# Designing a nanobody against LuxU

The target is the Vibrio phosphorelay protein LuxU: MAESYLELTKLEQLKVQVGEAMFPTLLGLFKQELNEYREQLVGGDAEQIGRICHAIKGSAPSFGAKPLTQLATEMDLLFKSGRKEELQQQVPQLLEMLSNTEQGVNKLL

The starting binder is a 114-residue nanobody: DVQLQESGGGLVQAGGSLRLSCAASGSISSLNYLGWWRQAPGKEREFVARILIGGLKYLADSVKGRFTISIDSAENTLALQMNRLKPEDTAVYYCFAFSDRIYWGQGTQVTVSS

This is the structural model for those sequences.
């Protein structure tokens, strides 16, 4: 479950790097980020969706969120290519991926 | 590698204000997680505030309403505006950035006297 949305090896490397005291706080911050993106996507236009996908590409790899990173990368390409209708069509899938990734984070807190 | 350097710390009376700045090597707007932690004498480091690409801010309960976090893209700096300072805010304040790992500044001392 968490394994399919989060690369546990990457998270263990992160925990070693930052220490056990700080690691839960960083996961909590990532969880809050995921929830905010879901809220901002509701009724968002193509520019907002593109900004969110760009932000996900920047942060999600560090938490091992590979499926989320992959989807956001594909959607960012749609945005940069001006394919706004296709971008909008992917929003339900992005919302589901954000939710599933957040659930994975919750199991580790 | 990202290098971070804090400035703006100092001694201030309770009720006063300070503005901390953090300069980054390279473009600060390319960093995803930017923020501040602090460490008071004899205590563990504690989270203060962070700001994401896109401007989403989050501040610890102990500083909400008193501190503001922002990015100045023109000056390539992260800022922490600290108002209504209390003696309990006395700490070394560390800038951090998170991408593939956490990068820390060397810290700047903030001392709030009564």
């Amino acid at each position: 479950m968490a394994e399919s949305y989060l690369e546990l090896t990457k998270l263990e490397q992160l925990k070693v790097q930052v220490g056990e005291a700080m690691f839960p706080t960083l996961l909590g911050l990532f969880k809050q980020e995921l929830n905010e993106y879901r809220e901002q996507l509701v009724g968002g236009d193509a520019e907002q969706i593109g900004r969110i996908c760009h932000a996900i590409k920047g942060s999600a790899p560090s938490f091992g969120a590979k499926p989320l990173t992959q989807l956001a990368t594909e959607m960012d390409l749609l945005f940069k290519s001006g394919r706004k209708e296709e971008l909008q069509q992917q929003v339900p899938q992005l919302l589901e991926m954000l939710s599933n990734t957040e659930q994975g984070v919750n199991k580790l807190l | 590698d990202v290098q971070l350097q804090e400035s703006g710390g100092g001694l201030v009376q309770a009720g006063g204000s300070l503005r901390l700045s953090c300069a980054a090597s390279g473009s600060i707007s390319s960093l995803n997680y930017l923020g501040w932690w602090r460490q008071a004498p004899g205590k563990e480091r504690e989270f203060v505030a962070r700001i994401l690409i896109g401007g989403l801010k989050y501040l610890a309960d102990s500083v909400k309403g008193r501190f503001t976090i922002s990015i100045d893209s023109a000056e390539n700096t992260l800022a922490l505006q600290m108002n209504r300072l209390k003696p309990e805010d006395t700490a070394v304040y560390y800038c951090f950035a998170f991408s593939d790992r956490i990068y820390w500044g060397q810290g700047t001392q903030v001392t709030v006297s009564s």

Numbering runs sequentially along each chain, not by an antibody scheme. The site is helical, with a hydrophobic patch (target L14, V18, M22, L26, L29, F30, F63), a polar stretch (Q32, E33, E36, Q40) and a run of small residues (A55, G58, S59, S62). All three binder CDRs and some framework residues initially touch the target.

Every structure and binding outcome here is computed, not measured. Each step mutates the template, the best design so far, and is compared with it.

## Step 1: Y58G

The predicted verdict on Y58G is a loss. Binder Y58, in CDR2, lies against target L29 and Q32. Glycine removes the ring and loosens the backbone, either of which may explain why no reliable complex emerges. The template stays.

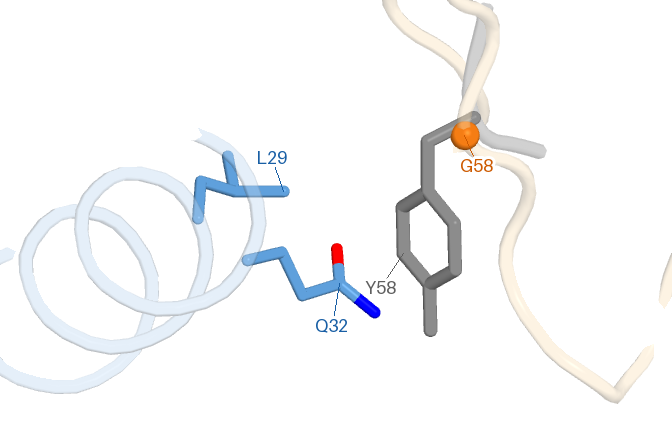
Y58G beside target L29 and Q32, with the old side chain gray, the new one orange and target residues blue. In every panel, a dashed line is a polar contact in that particular model; the description keeps to bonds found in a majority of the models.

## Step 2: I53L/Y58R

Were the binder to take on I53L/Y58R, predicted binding would be about the same. In CDR2, leucine preserves isoleucine's contact with target H54. Arginine gives up target L29 but hydrogen-bonds to Q32 and forms a salt bridge with E36, perhaps an even trade. Neither mutation is kept.

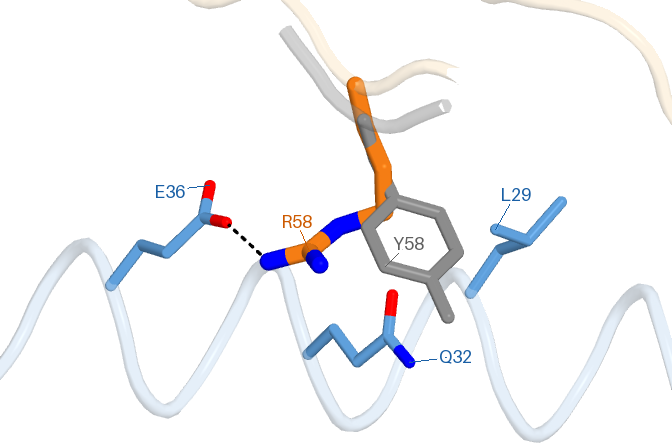
Y58R with target L29, Q32 and E36.

## Step 3: N32S/L56R

The N32S/L56R change seems to hurt predicted binding. Binder N32, in CDR1, hydrogen-bonds to the backbone of target G58, while CDR2's L56 rests on target E36. Arginine might look suited to that glutamate, but the variant has no dependable placement, and either mutation could be responsible. Both are dropped.

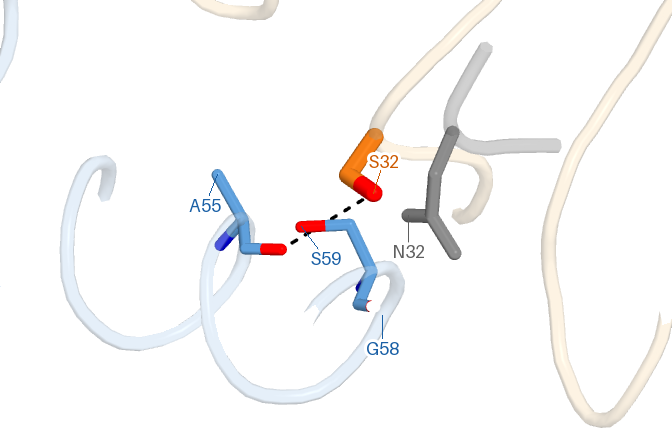
N32S with target A55, G58 and S59.

## Step 4: R101K

The model suggests that R101K leaves affinity about where it was. Both positive side chains only graze target Q17 from CDR3, so the position probably contributes little. Binder R45 and I102 pick up target M22 and L14, respectively, to no evident benefit. The template is unchanged.

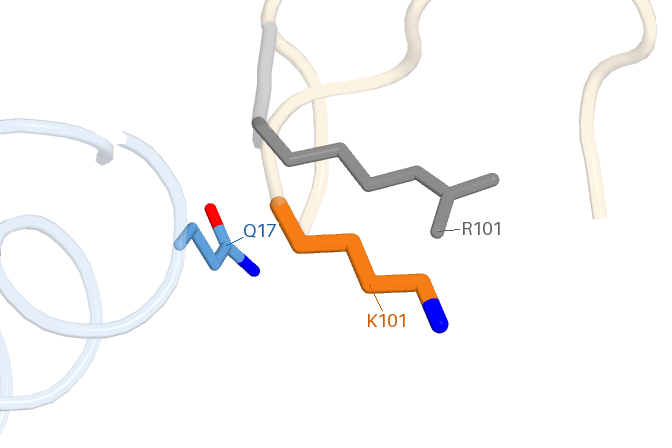
R101K near target Q17.

## Step 5: L56T/D100G

After L56T/D100G, the binder is predicted to hold the target more tightly. Threonine keeps leucine's contact with target E36 and adds hydrogen bonds to E36 and Q40. In CDR3, glycine replaces an aspartate that only brushed target Q17 and S62.

Other contacts shift: binder Y33 moves from target S59 to L26, R50 hydrogen-bonds to target Q32, and F47 leaves target L29. Neither mutation can be credited alone, and both enter the template.

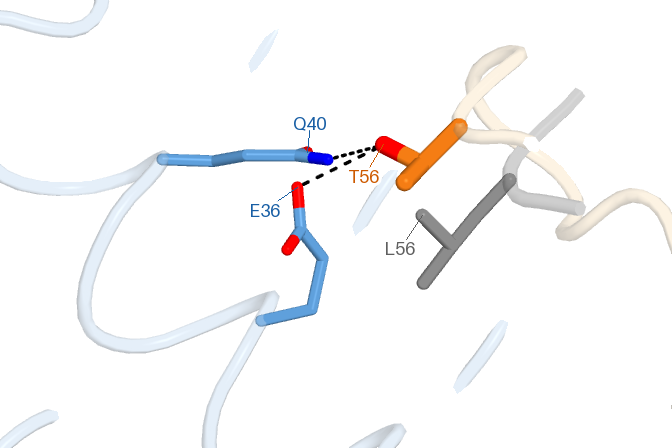
L56T with target E36 and Q40.

## Step 6: F98V

For F98V, the computed verdict is a loss. Binder F98, in CDR3, reaches target L14, L26, S62 and F63. Valine merely skims G58, S59 and S62, apparently too short to reach the hydrophobic patch. F98 stays.

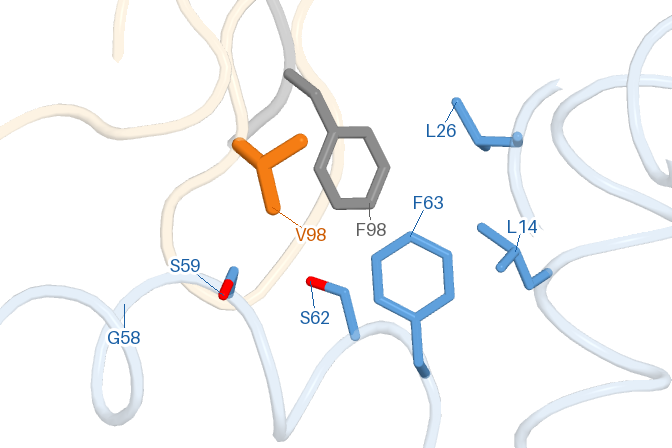
F98V with target L14, L26, G58, S59, S62 and F63.

## Step 7: L52Q

With L52Q, the binder would be expected to bind far more weakly. Binder L52, in CDR2, lies against target E36, and glutamine yields no convincing complex. Leucine may be covering the glutamate's hydrocarbon stem, a job that a polar amide does poorly. It is retained.

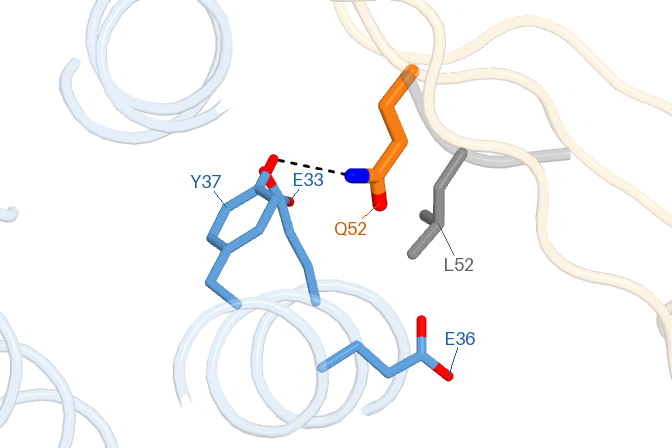
L52Q with target E33, E36 and Y37.

## Step 8: I53H/T56E

The I53H/T56E change appears to hurt modelled binding badly. Binder I53 now touches target A55, and T56 bonds to target E36 and Q40. Glutamate could repel E36, or histidine could fit poorly, but without a trustworthy structure neither cause is established. Both are discarded.

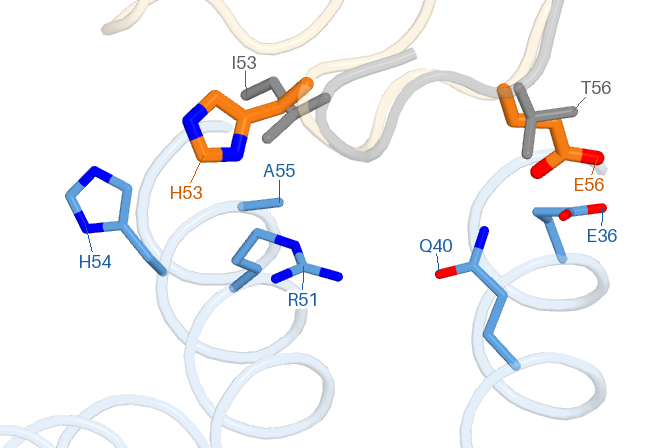
I53H/T56E laid onto the template's pose, with target E36, Q40, R51, H54 and A55.

## Step 9: I102T

The model puts affinity far lower after I102T. Binder I102, in CDR3, nestles against target V18, M22 and L26, whereas the variant cannot be placed with confidence. A smaller side chain bearing a hydroxyl probably suits these greasy neighbours poorly. I102 stays.

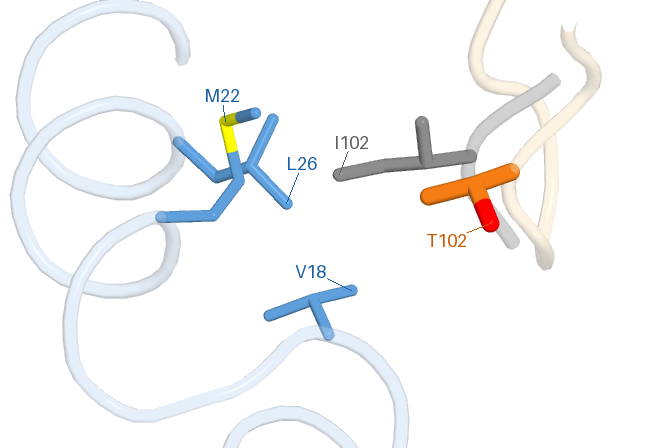
I102T with target V18, M22 and L26.

## Step 10: I53M/F96V

After I53M/F96V, the predicted hold is much looser. Binder I53 touches target A55, and CDR3's F96 touches target M22. Both replacements are hydrophobic, yet no reliable arrangement results. Shape may therefore matter at one position or both. The template stands.

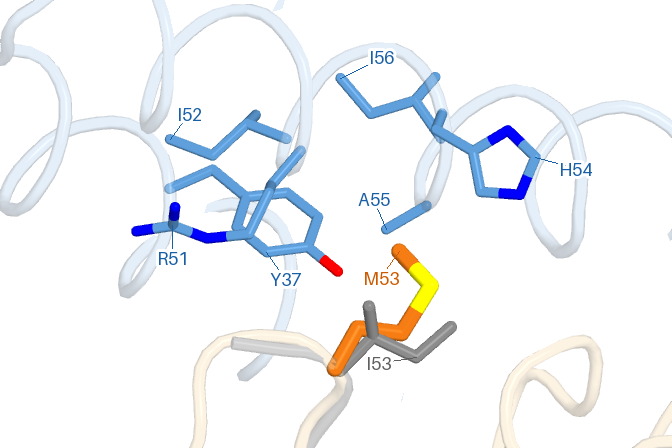
I53M laid onto the template's pose, with target Y37, R51, I52, H54, A55 and I56.

## Step 11: Y33F/G54S

The prediction for Y33F/G54S is a gain. Binder Y33, in CDR1, contacts target L26, L29, E33 and F63 and hydrogen-bonds to E33. Phenylalanine loses that bond but keeps all four neighbours and adds F30, plausibly suiting these mostly nonpolar surroundings better.

In CDR2, glycine had no steady contact, while serine lightly touches target E36, Y37, Q40 and Q48. Elsewhere, binder F98 loses target F63. The pair is carried forward, its separate contributions unknown.

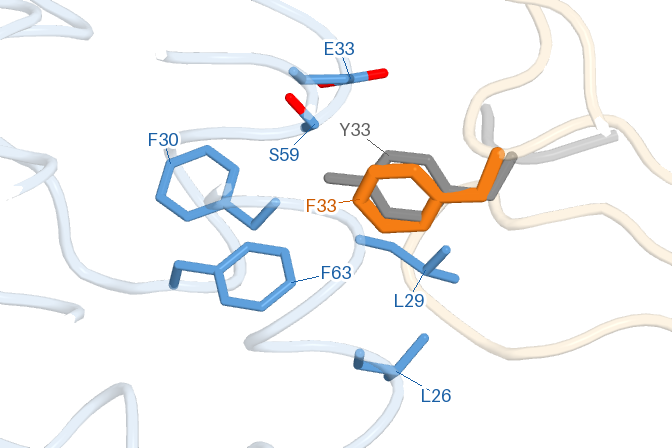
Y33F with target L26, L29, F30, E33, S59 and F63.

## Step 12: Y58F/F98W

Were the binder to adopt Y58F/F98W, the result would be a large predicted loss. Binder F58 still touches target Q32 but lacks tyrosine's hydrogen bond to E36. Tryptophan keeps target L14 and S62 but loses L26, as does binder I102. The larger ring may disturb the hydrophobic fit, though this step cannot separate the mutations. Neither is kept.

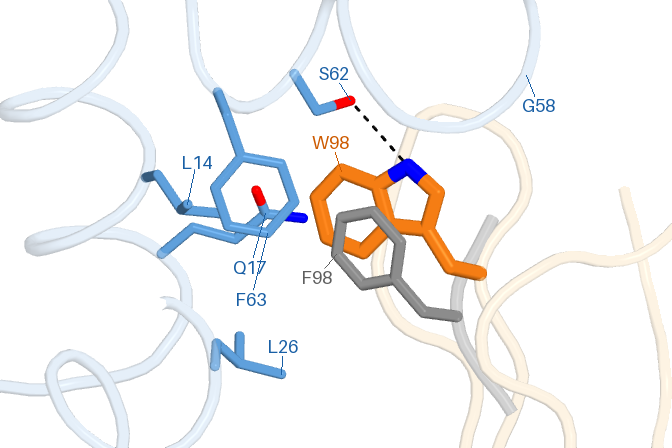
F98W with target L14, Q17, L26, G58, S62 and F63.

## Step 13: N32R/Y58D

The N32R/Y58D change seems to weaken computed binding. Binder N32 now hydrogen-bonds to the backbone of target A55 and touches G58 and S59; arginine retains only S59. Aspartate loses tyrosine's contacts with target Q32 and E36, perhaps being too short or repelled by the glutamate. The template remains.

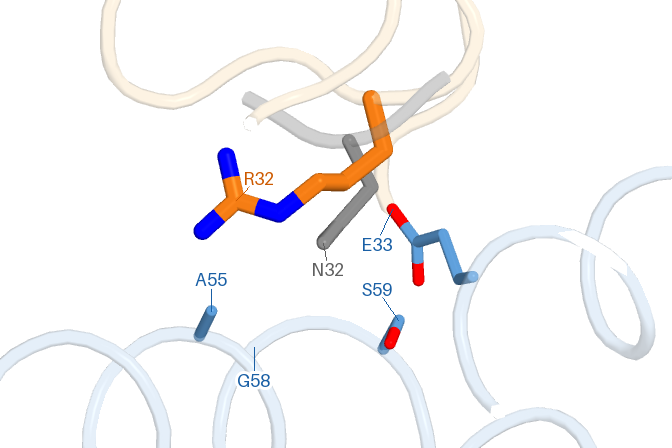
N32R with target E33, A55, G58 and S59.

## Step 14: L52H/G100M

According to the model, L52H/G100M leaves affinity far lower. Binder L52 now spans target E33, E36 and Y37, while G100 only grazes target Q17 and S62. The variant gives no credible complex. This echoes L52Q, although methionine's added bulk could also be responsible. Both are set aside.

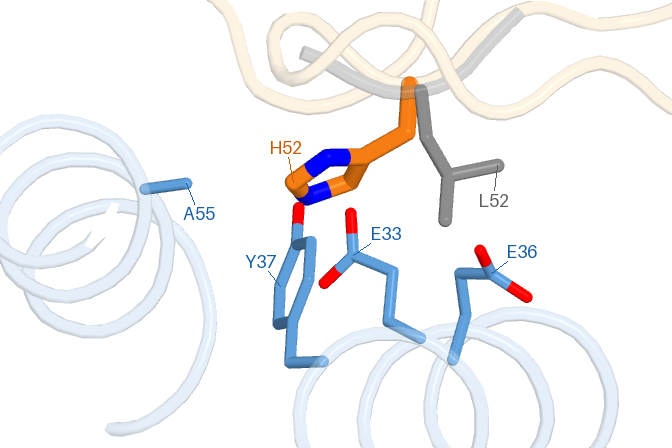
L52H laid onto the template's pose, with target E33, E36, Y37 and A55.

## Step 15: N32Q/Y58F

After N32Q/Y58F, the binder is expected to hold on more tightly. Glutamine keeps target G58 and S59 but loses the backbone bond to A55. Phenylalanine lies against target Q32 and E36 without tyrosine's hydrogen bond. These contacts do not readily explain the gain. Since Y58F is tolerated here, F98W becomes the likelier cause of the loss in step 12. Both new mutations join the template.

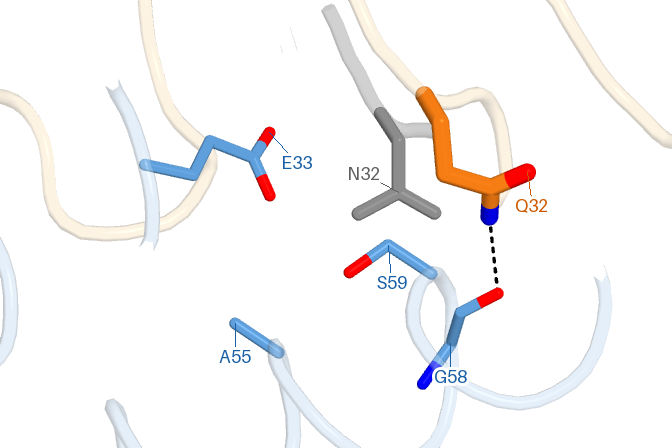
N32Q with target E33, A55, G58 and S59.

## Step 16: T56A

The modelled verdict on T56A is a gain. Alanine still touches target E36 but gives up threonine's hydrogen bonds to E36 and Q40. Meanwhile, binder S54 settles against target Y37 and hydrogen-bonds through its backbone to Q40 and Q48. A smaller side chain may let CDR2 sit closer, which would also fit the gain that accompanied L56T. T56A is kept.

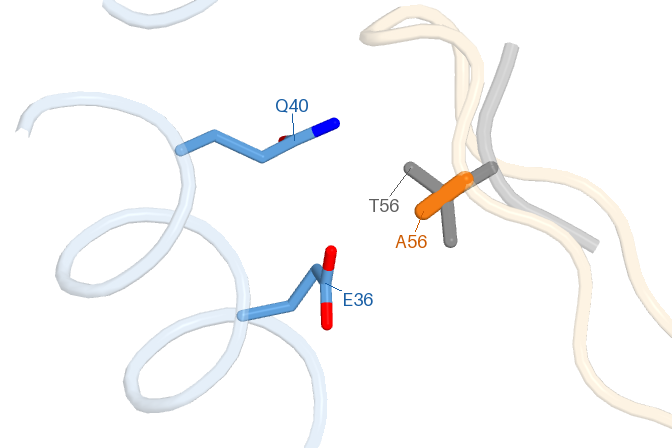
T56A with target E36 and Q40.

## What the target wants

The best design carries N32Q/Y33F/G54S/L56A/Y58F/D100G, and is predicted to bind far better than the start, with a confidently modelled interface.

Its sequence is: DVQLQESGGGLVQAGGSLRLSCAASGSISSLQFLGWWRQAPGKEREFVARILISGAKFLADSVKGRFTISIDSAENTLALQMNRLKPEDTAVYYCFAFSGRIYWGQGTQVTVSS

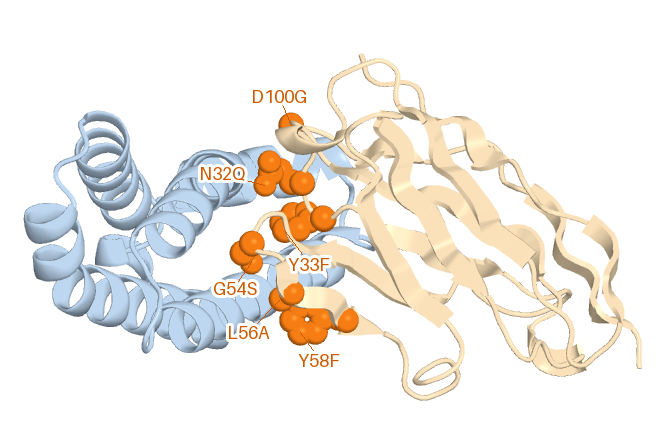
The final complex, with the target pale blue, the binder pale orange and side chains that differ from the start as orange spheres.

The predictions favor covering the target's hydrophobic patch with binder F33, F96, F98 and I102. The clearest evidence is for a ring at 98 and a nonpolar side chain at 102, where single mutations to valine and threonine, respectively, lose ground.

Along the target's polar stretch, they favor leucine at binder position 52, a small residue at 56 and a large one, such as phenylalanine, at 58. Binder R50 supplies a salt bridge to target E33, and S54 hydrogen-bonds to target Q40 and Q48. Beside target G58 and S59, the favored designs have an amide at binder position 32.

The predictions argue against glutamine at 52 and glycine at 58. On the weaker evidence of paired mutations, they also disfavor histidine at 52, tryptophan at 98 and acidic residues facing target E36. Hydrogen bonds alone are a poor guide, since several steps give one up and still improve predicted binding.